User: How does a binder grip a face of strands where greasy side chains lie among charges of both signs? My target is a bacterial PilZ domain-containing protein, and my binder is a nanobody.

Target: MKADTERRSGRRIATRVPTRVRTAQGADQTAETRDVSANGVFLYTQSRMEKGTDVELVLILPPELTSGEKCWVCCQATIVRVEEEGKEFGVAAQIRRMDILPEVTV

Starting nanobody: EVQLVESGGGVVQPGGSLRLSCAASGFTSGWDFMYWYRQAAGIERELIASIIDEFFPQYADSVKGRFTISRDNSENTMYLQMNSLRAEDTGLYYCVKVGGPFFSNEPPKYVWGQGTLVTVSS

Predicted structure:
Amino acid sequence: MKADTERRSGRRIATRVPTRVRTAQGADQTAETRDVSANGVFLYTQSRMEKGTDVELVLILPPELTSGEKCWVCCQATIVRVEEEGKEFGVAAQIRRMDILPEVTV
Amino acid sequence: EVQLVESGGGVVQPGGSLRLSCAASGFTSGWDFMYWYRQAAGIERELIASIIDEFFPQYADSVKGRFTISRDNSENTMYLQMNSLRAEDTGLYYCVKVGGPFFSNEPPKYVWGQGTLVTVSS
């Protein structure tokens, strides 16, 4: 079943959640996701980012992506593709590590 | 090293208000997650509010609409405005700060304050 990499990383959930994205150099911006998976995230950003840049991002995962509860996650990721999409940028990042943090559940 | 000091607790009648403060001494690089927990006697701690830097305040259903979490960046201080207090809000209130793994493989580190007591009684 999971014999190739594409099948392991291909399960992406289309979801638009706000996120904060920071680089190691200290650049910081708010963005929104387009889709999220265990290994990757696609973002819409207002400022151009560069392929190969390491970033950290934080977001609240909706209940559909968890065991039914919202949770904060902090992701360490690397930018692998950048596309211009009108007045904003489409940014694909490969997730290297994800930490789940305490959250107040409803 | 980060240290947290809560203040603002006291005795208040039902329907009253209090504002708690959490002053942080020291800084961490990276993400600044801050939380308020409370603990009534004989009960497990309850996470009641959270905020990242100045963004995305979240609340437990038990306090939503009555409590407001906020940050004052200039004084490195977090607040909890508590309105319409009820007897069941009585407890020891803790602030918690979590530094995210800012470009590090270390797990997130939690720092707890010592707590401030809130008593709501008629």
């Amino acid at each position: 079943m999971k014999a190739d990499t594409e099948r392991r990383s291909g399960r992406r959930i289309a979801t638009r959640v706000p996120t904060r994205v920071r680089t190691a150099q200290g650049a910081d911006q708010t963005a929104e996701t387009r889709d999220v998976s265990a290994n990757g995230v696609f973002l819409y950003t207002q400022s151009r980012m560069e392929k190969g840049t390491d970033v950290e991002l934080v977001l609240i995962l909706p209940p559909e992506l968890t065991s039914g509860e919202k949770c904060w996650v902090c992701c360490q990721a690397t930018i692998v593709r950048v596309e211009e999409e009108g007045k904003e940028f489409g940014v694909a990042a490969q997730i290297r590590r994800m930490d789940i943090l305490p959250e107040v559940t409803v | 090293e980060v240290q947290l000091v809560e203040s603002g607790g006291g005795v208040v009648q039902p329907g009253g208000s209090l504002r708690l403060s959490c002053a942080a001494s020291g800084f961490t690089s990276g993400w600044d997650f801050m939380y308020w927990y409370r603990q009534a006697a004989g009960i497990e701690r309850e996470l009641i509010a959270s905020i990242i830097d100045e963004f995305f305040p979240q609340y437990a259903d038990s306090v939503k609409g009555r409590f407001t979490i906020s940050r004052d960046n200039s004084e490195n201080t977090m607040y909890l405005q508590m309105n319409s207090l009820r007897a069941e809000d009585t407890g020891l209130y803790y602030c918690v700060k979590v530094g995210g793994p800012f470009f590090s493989n270390e797990p997130p580190k939690y720092v707890w304050g010592q707590g401030t007591l809130v008593t709501v009684s008629s």

Reply: It has to cover nonpolar surface while leaving the charges with partners or water. Structures and outcomes here are all computed predictions, with nothing measured in a lab. Numbering is sequential along each chain, without an antibody scheme.

User: As a first step, does I52L+Q58I bind better or worse?

Reply: Far worse, by prediction. In CDR2, I52 rests on target V58 and W72, and Q58 on target I60. The variant has no reliable placement, so the cause is unclear.

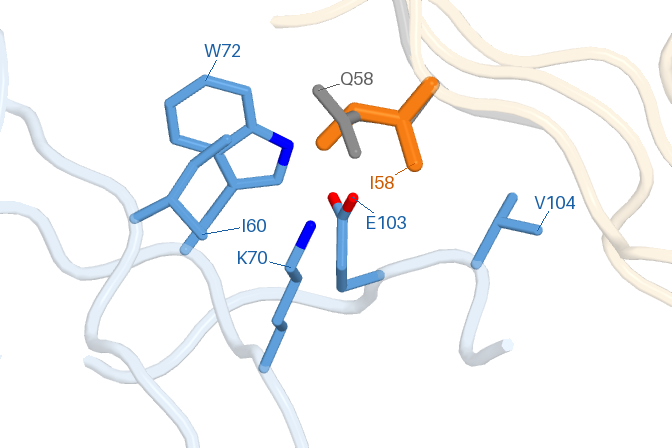
Q58I, overlaid on the earlier pose near target I60 and W72, with the old side chain gray, the new orange and target residues blue. Here and below, any dashes link polar atoms that lie close in one sampled model; the discussion ignores those that don't recur across predictions.

User: How would binding shift with P101D+S104L?

Reply: It is predicted to weaken. In CDR3, P101 touches target C74, and the S104 backbone hydrogen-bonds to target Q76 and R97. The new pose is uncertain, but nearby target acids may repel aspartate.

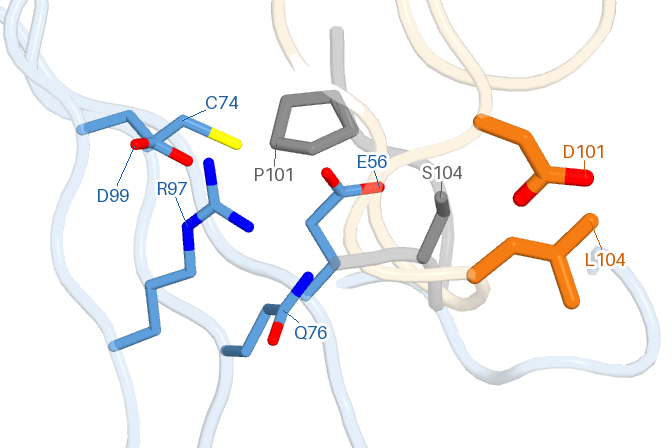
P101D+S104L near target C74, Q76 and R97.

User: After T28I+F55G, how well does it bind?

Reply: Much less well, as modelled. T28 in CDR1 has no stable contact, while F55 in CDR2 lies against target R20. Glycine may loosen that loop, though no dependable pose emerges.

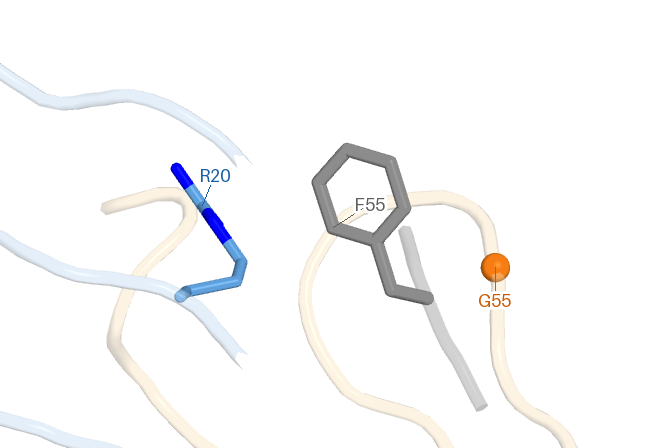
F55G beside target R20.

User: Would P108S+Y110H give me a better binder?

Reply: No, a far worse one is predicted. In CDR3, P108 meets target D99 and L101, and Y110 meets target P102. More polar replacements may suit this largely greasy patch poorly, but their placement is unresolved.

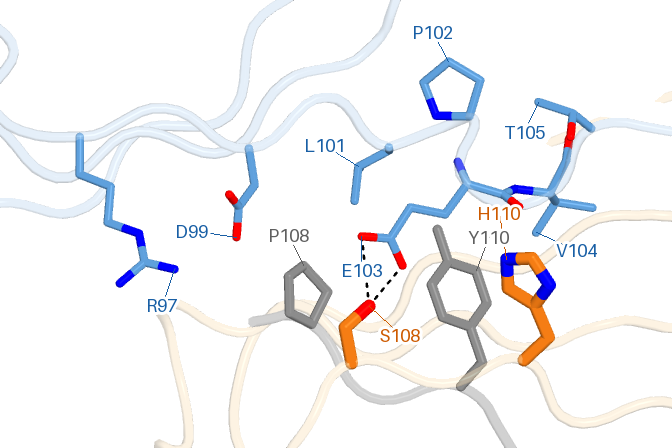
P108S+Y110H near target D99, L101 and P102.

User: Is Q58I+G100R better or worse?

Reply: Better; predicted binding improves, making this the current lead. I58 keeps target I60 and adds W72. Where CDR3's glycine had no lasting contact, R100 forms salt bridges with target E56 and D99, despite nearby target R97. Either mutation could be responsible.

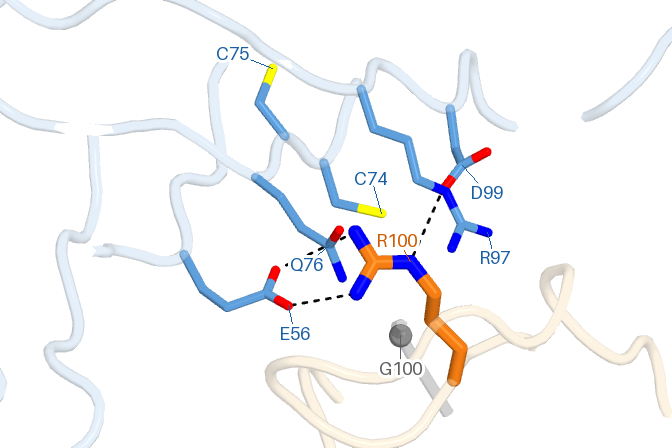
G100R among target E56, R97 and D99.

User: How would W31M+F56L shift binding?

Reply: It is expected to weaken sharply. W31 in CDR1 spans target R20, R22, E56, L57 and V58; methionine loses the R22 and E56 contacts. L56 in CDR2 still reaches target P18 and W72. Both replacements may cover the strands less fully than rings do.

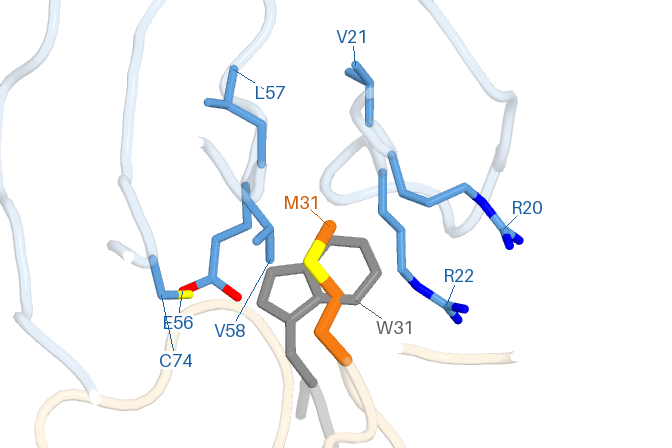
W31M against target R20, R22, E56 and V58.

User: How well does it bind after F102N+F103I?

Reply: Far less well, by prediction. In CDR3, F102 lies on target R22 and E56, and F103 covers target T23, A24 and D54 through E56. Losing these broad rings may explain why no convincing pose remains.

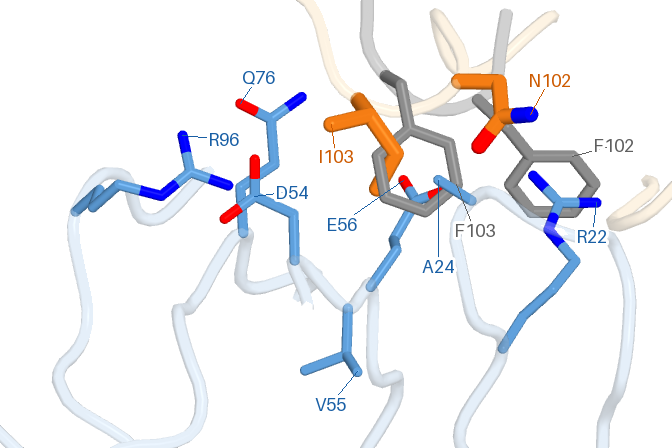
F102N+F103I near target R22, A24 and E56.

User: Would ordering F55E+P57I get me a better binder?

Reply: Yes, a predicted improvement, and it becomes the current lead. E55 gives up phenylalanine's packing on target R20 and grazes target T30. Unlike proline, I57 brushes target I60 and W72. The benefit may be indirect, since S50 now meets target W72 and I58 reaches target K70 and C71.

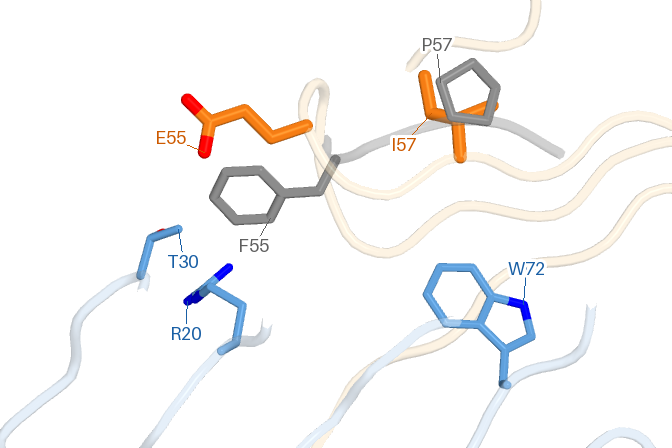
F55E+P57I near target R20, T30 and W72.

User: Does G30S+W31M bind better or worse?

Reply: Worse; modelled binding drops. S30 adds a hydrogen bond to target D28 where glycine had no steady partner. However, M31 loses tryptophan's hydrogen bond to target E56 and its contact with target L57, which may outweigh that.

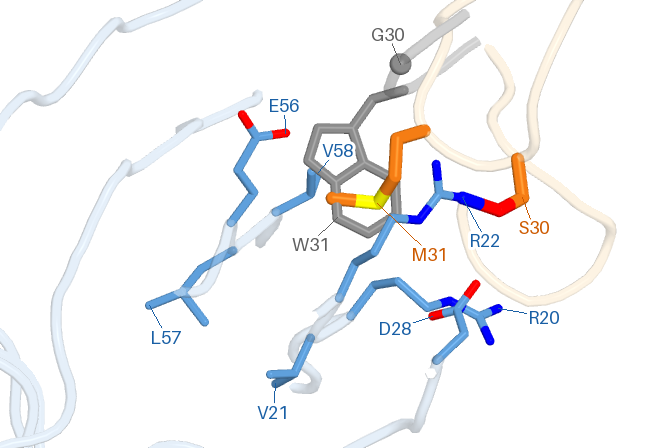
G30S+W31M near target D28, E56 and L57.

User: What shift would Y35F+R100A bring?

Reply: Essentially none is predicted, so the current lead stays. F35 in CDR1 keeps target P102 and adds W72, while A100 forfeits the salt bridges to target E56 and D99. Either those bridges contribute little or the new packing compensates.

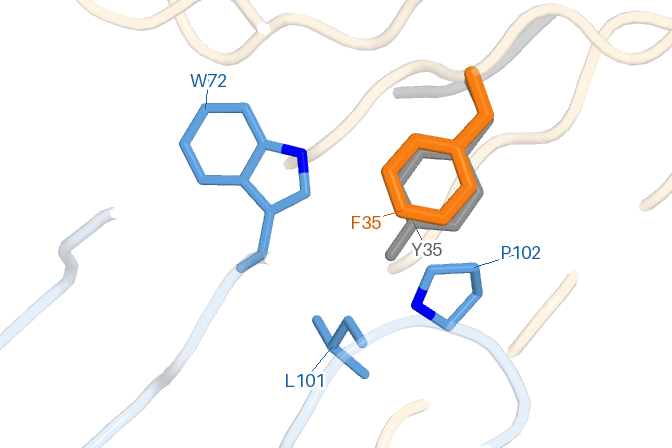
Y35F near target W72 and P102.

User: After S50I+I57L, how well does it bind?

Reply: Less well, as computed. In CDR2, I50 still touches target W72 but cannot make serine's hydrogen bond to it, and L57 loses the light contacts with target I60 and W72. The fit around that tryptophan probably suffers.

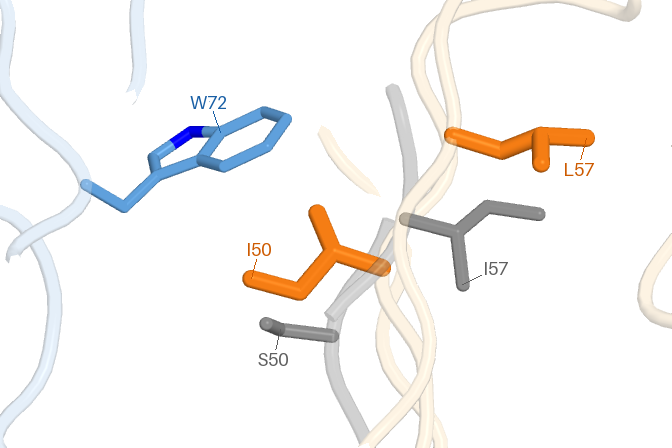
S50I+I57L beside target W72.

User: Would F102D+F103M be a better binder?

Reply: No, it is predicted to be far worse, with no trustworthy pose. Both rings over target E56 disappear again, and aspartate may additionally repel that acid.

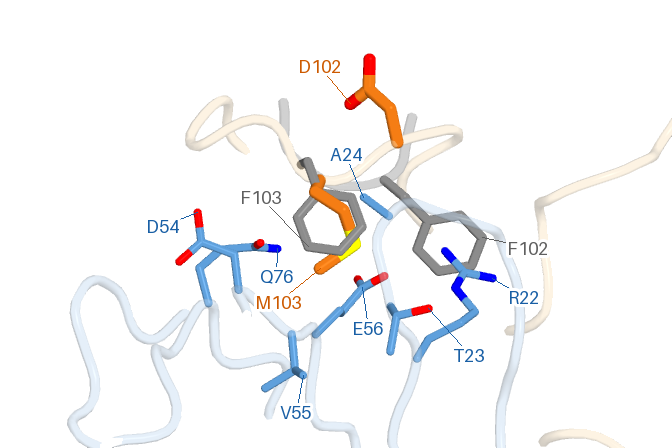
F102D+F103M near target R22, D54 and E56.

User: Is W31Y+F102D better or worse?

Reply: Much worse; predicted binding falls steeply. W31 and F102 both cover target R22 and E56. A smaller ring and an acid may expose that pair, though the new contacts cannot be established.

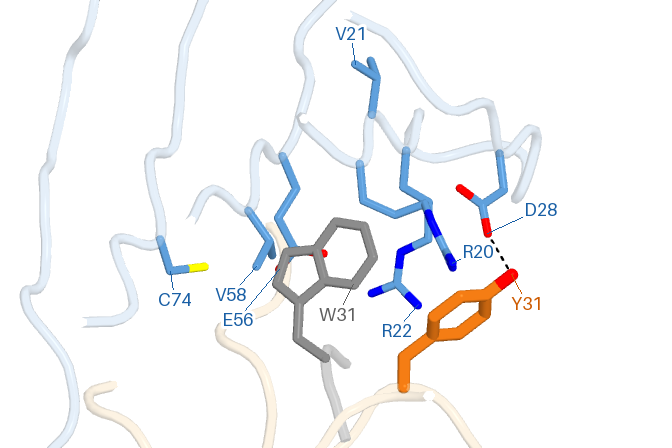
W31Y near target R22, E56 and V58.

User: How would binding move with F33I+I52L?

Reply: It is predicted to strengthen, and this becomes the current lead. Both positions keep target W72 but release V58, and CDR1's I33 also leaves target L101. Meanwhile W31 gains target V21 and a hydrogen bond to the target L57 backbone, and Y35 reaches target W72. Neighbours may settle better with less bulk. I52L was also in the first step's losing pair, so context seems to matter.

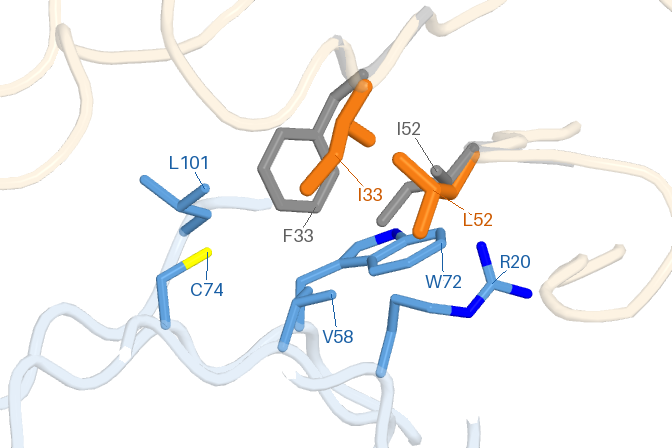
F33I+I52L near target V58, W72 and L101.

User: How well does it bind after R100K+N105S?

Reply: About as well, by prediction, so neither is kept. K100 retains the salt bridge to target D99 but loses that to E56. In CDR3, the S105 backbone hydrogen-bonds to target R97, which asparagine only grazed.

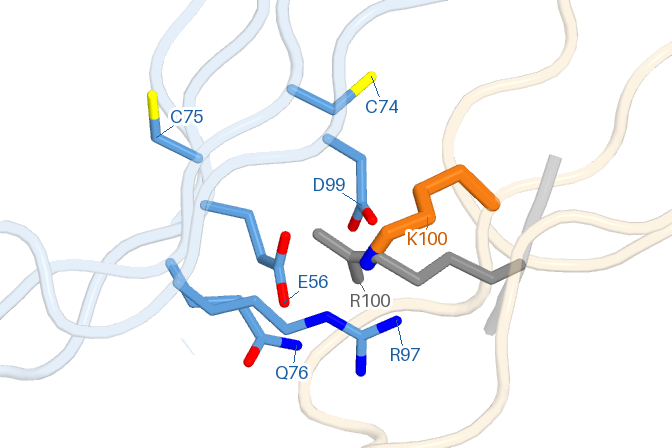
R100K near target E56 and D99.

User: Would S50G+N105S give me a better binder?

Reply: No, a worse one is expected. S105 again bonds to target R97, but G50 loses the hydrogen bond and most contact with target W72. That loss is the likelier cause, although this step does not isolate it.

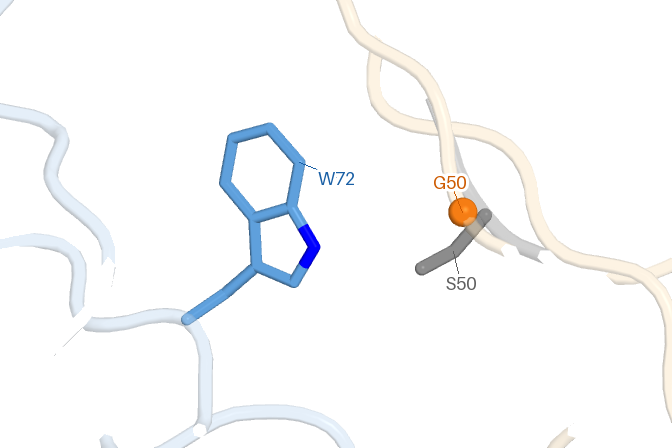
S50G beside target W72.

User: Does W31M+I58M bind better or worse?

Reply: Worse; computed binding drops. M58 keeps isoleucine's partners, but M31 retains only target E56 and V58 from tryptophan's wide footprint. R100 also loses its bridge to target E56.

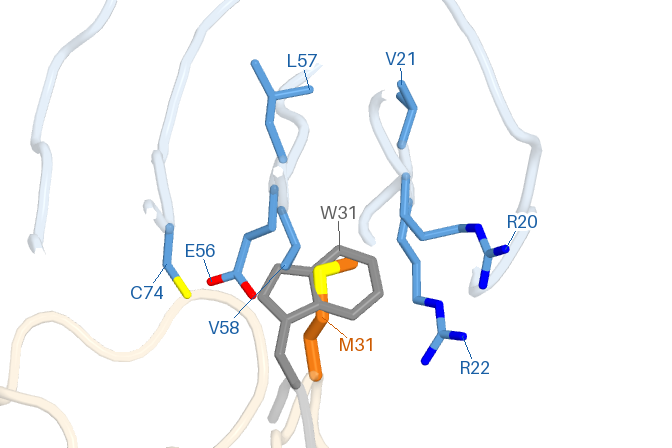
W31M near target E56, L57 and V58.

User: How would W31L+V98L shift binding?

Reply: It is predicted to hold level, so the current lead stays. L31 touches only target V58 and C74, and CDR3's L98 skims target L101, where valine sat closely. Framework Y37 gains target V106, but the contacts do not really explain why losing tryptophan is tolerated here.

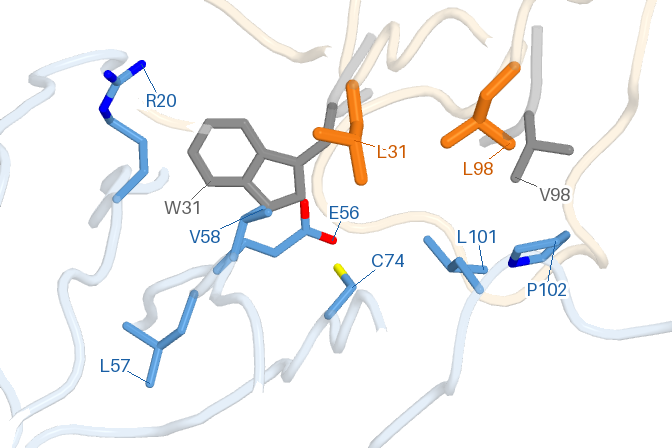
W31L+V98L near target V58, C74 and L101.

User: Which design is best overall?

Reply: The one carrying F33I+I52L+F55E+P57I+Q58I+G100R. It is predicted to bind far better than the start, with a confidently modelled interface.

Final nanobody: EVQLVESGGGVVQPGGSLRLSCAASGFTSGWDIMYWYRQAAGIERELIASILDEEFIIYADSVKGRFTISRDNSENTMYLQMNSLRAEDTGLYYCVKVGRPFFSNEPPKYVWGQGTLVTVSS

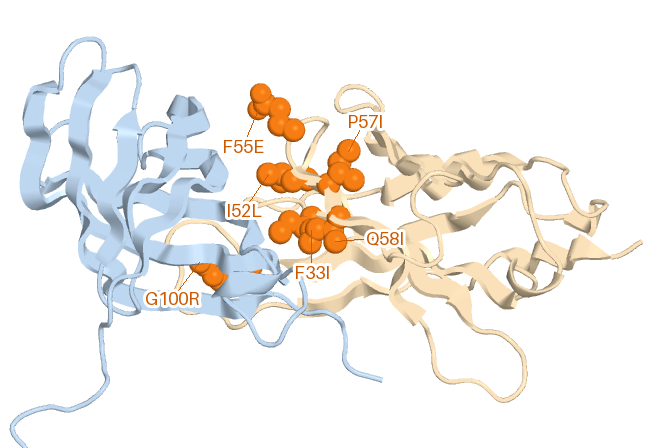
The final complex, with the target pale blue, the binder pale orange and mutated side chains as orange spheres.

User: What does this target want from a binder?

Reply: The predictions favor broad nonpolar cover across the strands: aromatic F102 and F103 around target E56, F56 over target P18, and W31 spanning target R20 and V58. Around target W72, they favor aliphatic I33, L52 and I58, with a small hydrogen-bonding S50. P108 and Y110 cover the target's stretch from D99 to V104.

Complementary charges accompany this packing. In the final model, D53 and E55 pair with target R20, and R100 with target E56 and D99, although that arginine appears replaceable.

The predictions argue against stripping the CDR3 rings, acids at binder positions 101 and 102, glycine at 50 or 55, isoleucine at 50, and methionine or tyrosine at 31. Every mutation comes paired with another, so each single-position preference is an inference.